Minibinder variants against the small ubiquitin-related modifier (SUMO)

The target was the tetrapod small ubiquitin-related modifier, SUMO: MAHEKPEEGVKTESNDYIDLKVVGQDGSVVQFKIKRHTPLSKLIKAYCERQGLSMRQIRFQFDGQPLNERDTAAQLEMETEDTVDVFQQQVGAGCGGVCL
The starting design was an 81-residue minibinder: PPKRVNLLEAFRRLKNFIERMYPEVAKRFHVEALGAEEDETVSEVELRRMFRSTAKTPGEMAKAPEEVEREFDRFIAELYQ

SUMO is attached to other proteins, and many partners recognise it by laying a short, largely hydrophobic strand into a groove on its surface. The site here included the target's strand residues V29 to K35, the helix residues K42, L43, A46 and R50, and Y17, D19 and K21 on a neighbouring strand. It mixes greasy patches with many positive charges. In the starting design, the binder's strand (F29 to L34) ran along the target's strand, with L34 packed on the target's F32, I34, L43 and A46. The binder's E40 paired with the target's K35, and helices 1 and 3 covered Y17 and K33. All structures and all changes in binding described here were computed, and none has been checked by experiment.

The first variant, F11H/R28I/A33M, had higher predicted affinity than the starting design and became the reference. On helix 1, F11 had packed on the target's K33, and H11 made no steady contact. At the end of helix 2, residue 28 kept a backbone pairing but moved it from the target's Q31 to V29. In the strand, A33 had touched only Y17, while M33 covered both Y17 and K33. The longer nonpolar side chain at 33 probably helped, though the three mutations were not separated.

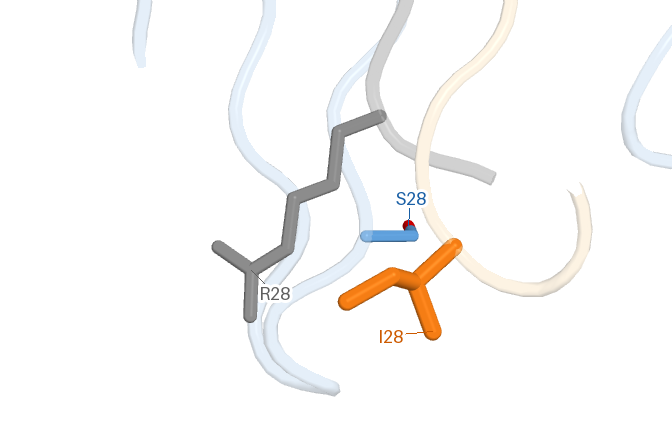
Close-up of R28I near the target's S28, with the old binder laid onto the new pose; the old side chain is gray, the new one orange and the target blue. The close-ups each come from a single predicted structure, whose polar contacts are dashed; the text follows the consensus of the predictions, so the two can differ.

I28L/E32D/T54V came next, and its predicted affinity was far lower, so the reference stayed. In the reference, E32 formed a salt bridge with the target's R50, packed on F32 and paired through its backbone with Q31 and K33. D32 kept only faint contact with F32 and K33. Aspartate has the same charge but is shorter, which may be why it lost R50. L28 also lost the backbone pairing with V29, and V54 made no steady contact.

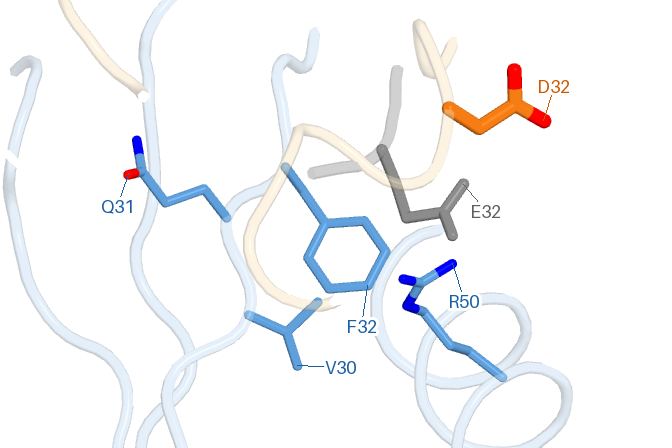
Close-up of E32D with the target's V30, Q31, F32 and R50.

H30E/V31N/G35Q was expected to reduce affinity greatly, and the reference was kept. H30 had paired through its backbone with the target's V29 and Q31, packed on V30 and R50, and hydrogen-bonded to R50 through its side chain. V31 lay lightly against Q31, and G35 made a backbone hydrogen bond to K35. The variant's complex could not be placed reliably, so its new contacts are unknown. An acid at 30 might have suited R50, so charge alone does not explain the result.

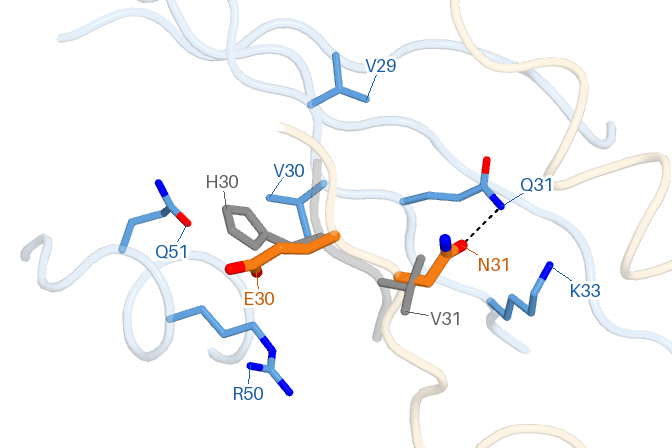
Close-up of H30E and V31N with the target's V29, V30, Q31, K33, R50 and Q51.

With E32D/E37D/E40Q, predicted affinity again fell far below the reference, which did not change. E40 had hydrogen-bonded to the target's Y17 and formed a salt bridge with K35, while E37 only grazed K35. Glutamine is polar but uncharged, so Q40 could not have kept the salt bridge, a likely part of the loss. E32D was present too, and no dependable pose was available to divide the blame.

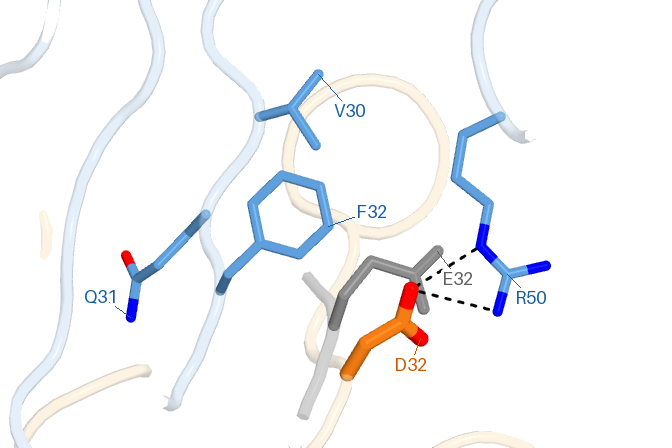
Close-up of E32D with the target's V30, Q31, F32 and R50.

F29V/L34M/E46P was predicted to bind far more weakly, leaving the reference in place. F29 had packed on the target's V29 and Q31, and V29 in the binder only grazed them, plausibly because valine is smaller and has no ring. M34 kept its backbone pairing with K33 and most of its packing, but lost L43. Position 46 had no steady contact before or after.

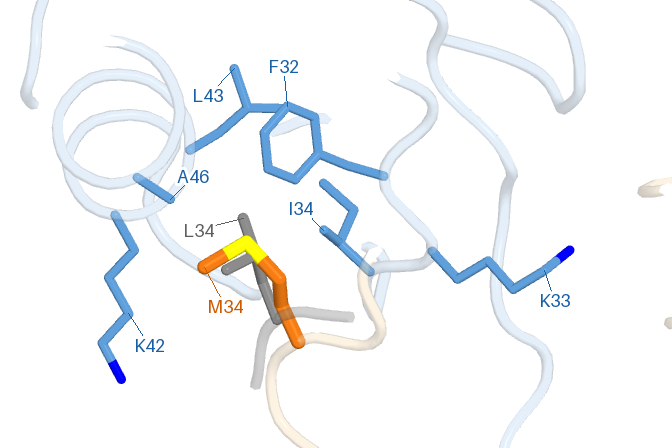
Close-up of L34M with the target's F32, K33, I34, K42, L43 and A46.

E32A/M33Q/G35Q was also expected to reduce affinity by a large margin, and it was not carried forward. The mutations replaced the acid facing the target's R50, the methionine packed on Y17 and K33, and the glycine whose backbone bonded to K35. Alanine has no charge to offer R50, which probably counted against it. The variant's own contacts could not be read with confidence.

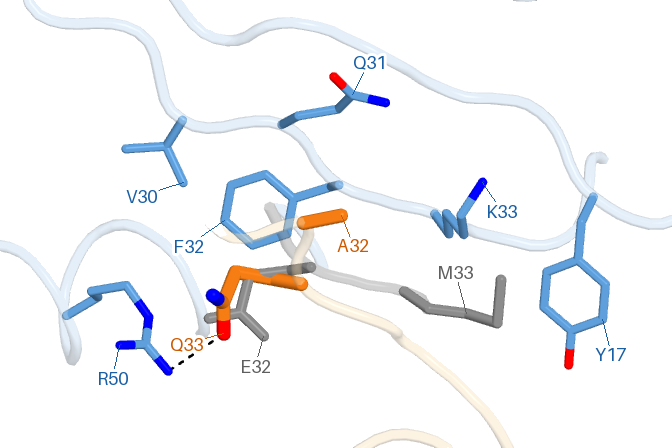
Close-up of E32A and M33Q with the target's Y17, V30, Q31, F32, K33 and R50.

For M33Q/K56R/T57V, predicted affinity was far lower and the reference held. On helix 3, T57 had packed on the target's K21 and hydrogen-bonded to Q31, while K56 lay loosely near E81. Valine resembles threonine in size but lacks the hydroxyl, so V57 could not have made that side-chain bond. M33Q may have contributed as well, and the pose was too uncertain to tell.

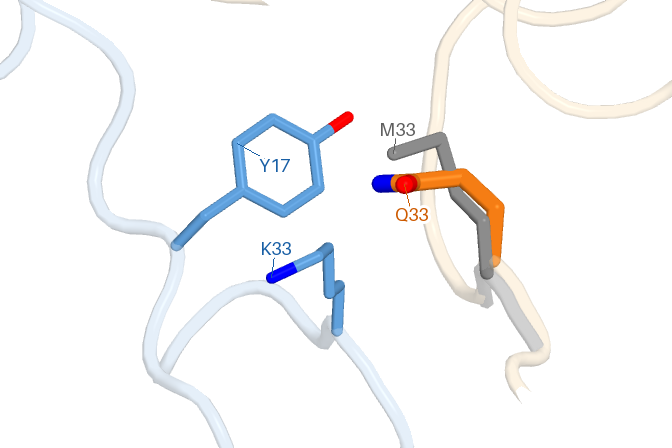
Close-up of M33Q with the target's Y17 and K33.

V31A/E32Y/E37D had far lower predicted affinity, and the reference remained. Y32 still packed on the target's F32, added R50 and kept its backbone pairing with K33, but lost the pairing with Q31 and the salt bridge. Tyrosine's ring seems not to have made up for the missing negative charge. A31 and D37 touched the target as lightly as their predecessors, while the unmutated F29 lost its packing on V29 and Q31.

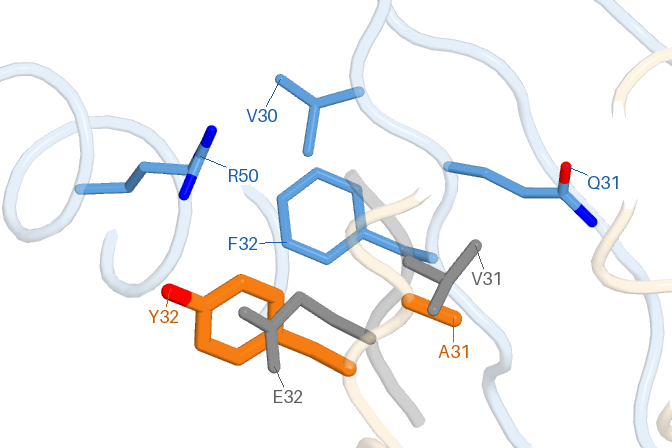
Close-up of E32Y and V31A with the target's V30, Q31, F32 and R50.

M33T/E40V/M50D was expected to weaken binding strongly, so nothing was carried forward. M33 had covered the target's Y17 and K33, M50 had packed on K33 from helix 3, and E40 had paired with K35. Valine at 40 has no charge for K35, one probable cost. The complex was not placed dependably, so the effect of D50 cannot be judged.

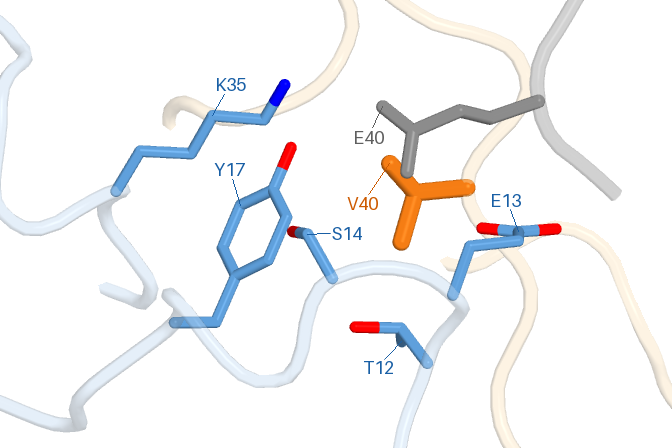
Close-up of E40V with the target's T12, E13, S14, Y17 and K35.

In F29I/M33R/M50L, predicted affinity dropped far below the reference, which was retained. R33 still packed on the target's Y17 and K33, but it placed a positive charge beside K33, and repulsion may have hurt. I29 only brushed Q31 and R50, and L50 lost steady contact. The binder also shifted: its L7 came off Y17, while H30 gained packing on F32.

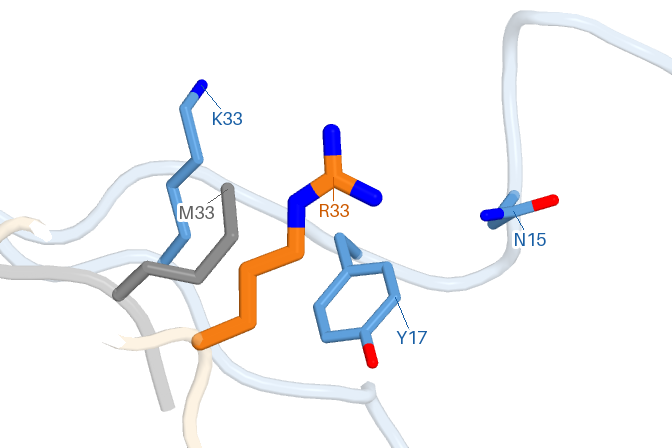
Close-up of M33R with the target's N15, Y17 and K33.

I28A/M33W/E40R gave far lower predicted affinity and left the reference unchanged. I28 had paired through its backbone with the target's V29, M33 had packed on Y17 and K33, and E40 had bridged to K35. Arginine at 40 reverses that last charge and would be expected to repel K35. No trustworthy pose showed where W33 went.

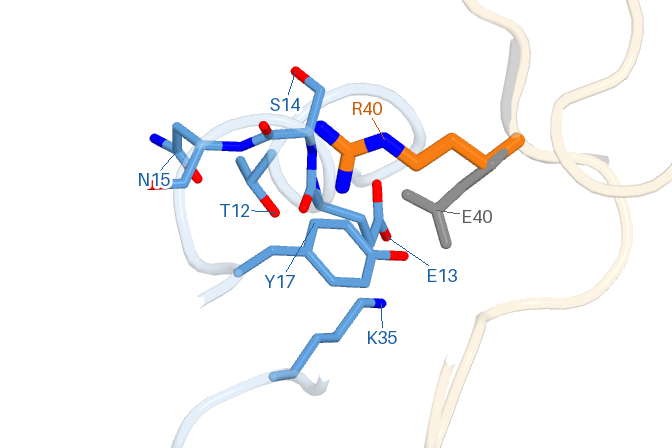
Close-up of E40R with the target's T12, E13, S14, N15, Y17 and K35, the variant laid onto the earlier design's pose.

E37G/E46Q/S53R came out level with the reference in predicted affinity and was not adopted. On helix 3, S53 had hydrogen-bonded to the target's D19. R53 formed a salt bridge with D19 and hydrogen bonds to T80 and the backbone of Y17, as its length and positive charge would allow. G37 lost a faint contact with K35, and Q46 lightly touched E13 and N15. The contacts do not show why the added bonds brought no net gain.

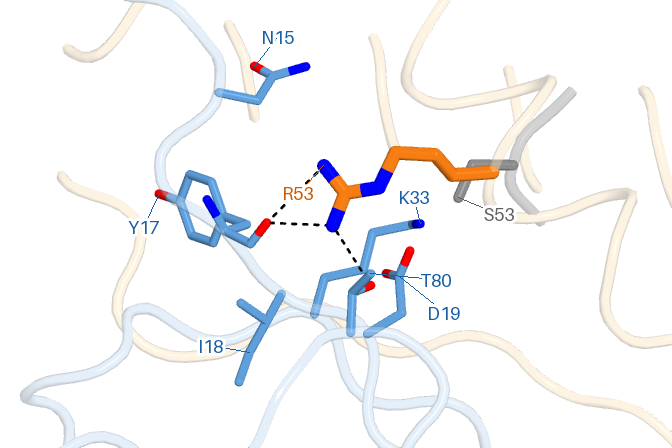
Close-up of S53R with the target's N15, Y17, I18, D19, K33 and T80.

With E40L/M50E/S53E, affinity was predicted to be much lower, and the reference stood. E53 would have put a negative charge near the target's D19, where S53 had made a hydrogen bond, so repulsion is a reasonable suspicion. L40 also gave up the charge that paired with K35, and M50 its nonpolar packing on K33. The new arrangement could not be resolved.

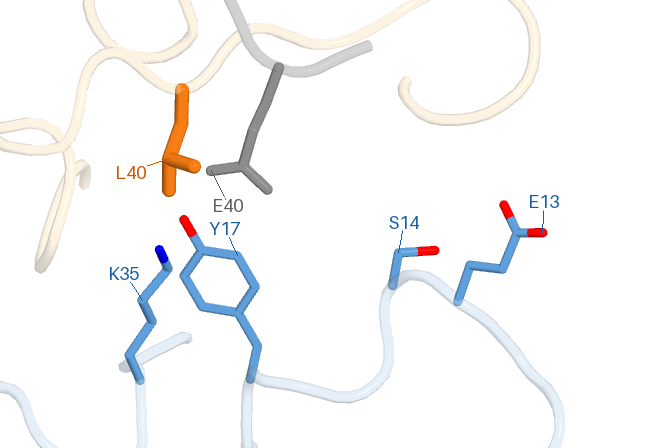
Close-up of E40L with the target's E13, S14, Y17 and K35.

I28T/E46D/S53P was predicted to have far lower affinity, so the reference was kept. D46 packed on the target's S14 but sat close to E13, a like charge that may have been unfavourable. T28 lost its backbone pairing with V29, and P53 lost the bond to D19. The pose moved, and H30 and F29 lost contacts along the strand while M50 gained Y17.

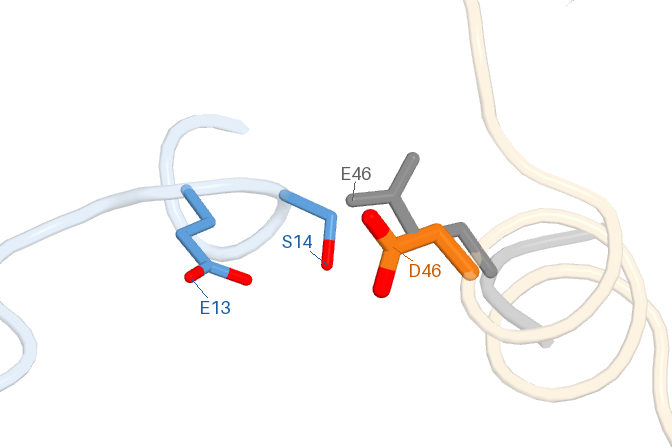
Close-up of E46D with the target's E13 and S14, the old binder laid onto the new pose.

G35V/E37D/G59A was expected to reduce affinity, though less drastically than many of the variants before it, and the reference stayed. V35 packed on the target's I34 and K42 and paired through its backbone with K33, and D37 formed a salt bridge with K42. Position 59 touched nothing in either design. These gains came with a shifted pose in which I28 and F29 lost their contacts with V29, and that loss probably outweighed them.

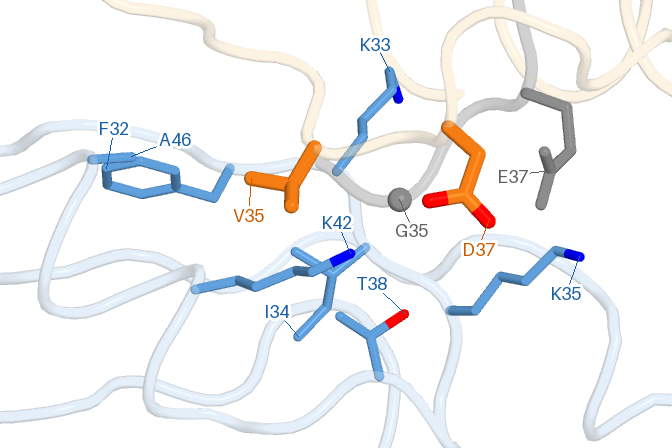
Close-up of G35V and E37D with the target's F32, K33, I34, K35, T38, K42 and A46.

H30W/E37K/E40L had far lower predicted affinity and did not replace the reference. H30 had bonded to and packed on the target's R50, and E40 had bridged to K35. Together, E37K and E40L removed negative charge near K35 and added a positive one, which likely worked against binding. What W30 did is unclear, because the complex was not modelled with confidence.

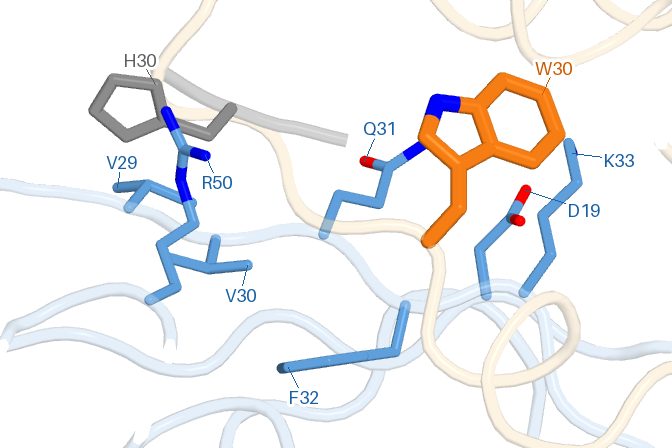
Close-up of H30W with the target's D19, V29, V30, Q31, F32, K33 and R50, the variant laid onto the earlier design's pose.

R12Y/S43D/P58I was expected to enhance affinity and became the new reference. None of these positions, on helix 1, a loop and helix 3, made steady contact with the target before or after. Elsewhere, V31 gained packing on the target's K33, and M50 moved its packing from K33 to Y17 while adding a backbone hydrogen bond to K33. S53 lost its bond to D19. The contacts do not explain the improvement, and any effect was indirect.

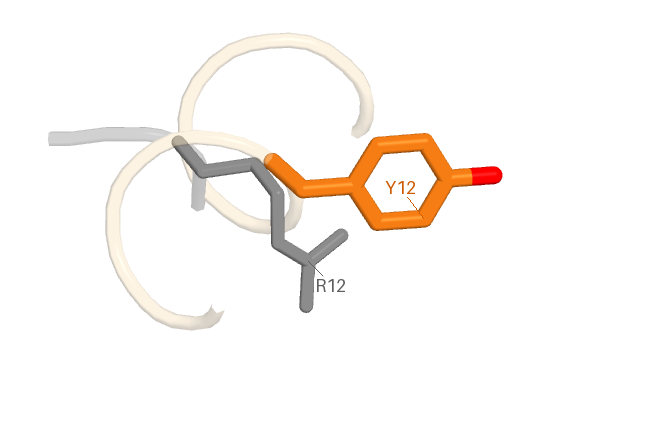
Close-up of R12Y; no target residue is close enough to be drawn.

The best design overall was this last reference, carrying F11H, R28I, A33M, R12Y, S43D and P58I, with predicted affinity far higher than the starting design's: PPKRVNLLEAHYRLKNFIERMYPEVAKIFHVEMLGAEEDETVDEVELRRMFRSTAKTIGEMAKAPEEVEREFDRFIAELYQ

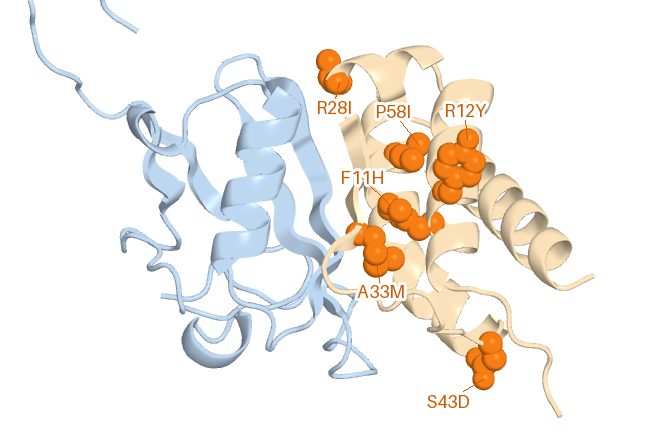
The whole final complex, with the target pale blue, the binder pale orange and the side chains that differ from the start shown as orange spheres.

The predictions favor a binder whose strand stays paired with the target's V29 to K33 and whose side chains match a greasy, positively charged surface. Position 34 wants a nonpolar side chain against F32, I34, L43 and A46; leucine served, and methionine was tried only in company. Position 33 favors methionine over Y17 and K33, since variants with glutamine, threonine, arginine or tryptophan there all fared far worse. Position 32 favors glutamate, with both the charge and the reach for R50; aspartate, alanine and tyrosine all appeared in much weaker variants. Position 40 likewise favors glutamate, for K35 and Y17, over neutral or positive replacements. F29, H30 and I28 are best left alone, as every variant that changed them was predicted to be far weaker. On helix 3, position 53 tolerated arginine near D19, whereas glutamate and proline came with large losses. It is prudent to avoid positive charge near K33 and K35, and negative charge near E13 and D19. Most of these lessons come from mutations made together, so they are leanings rather than isolated effects. The last gain also suggests that positions away from the interface deserve attention, even when the contacts cannot say why.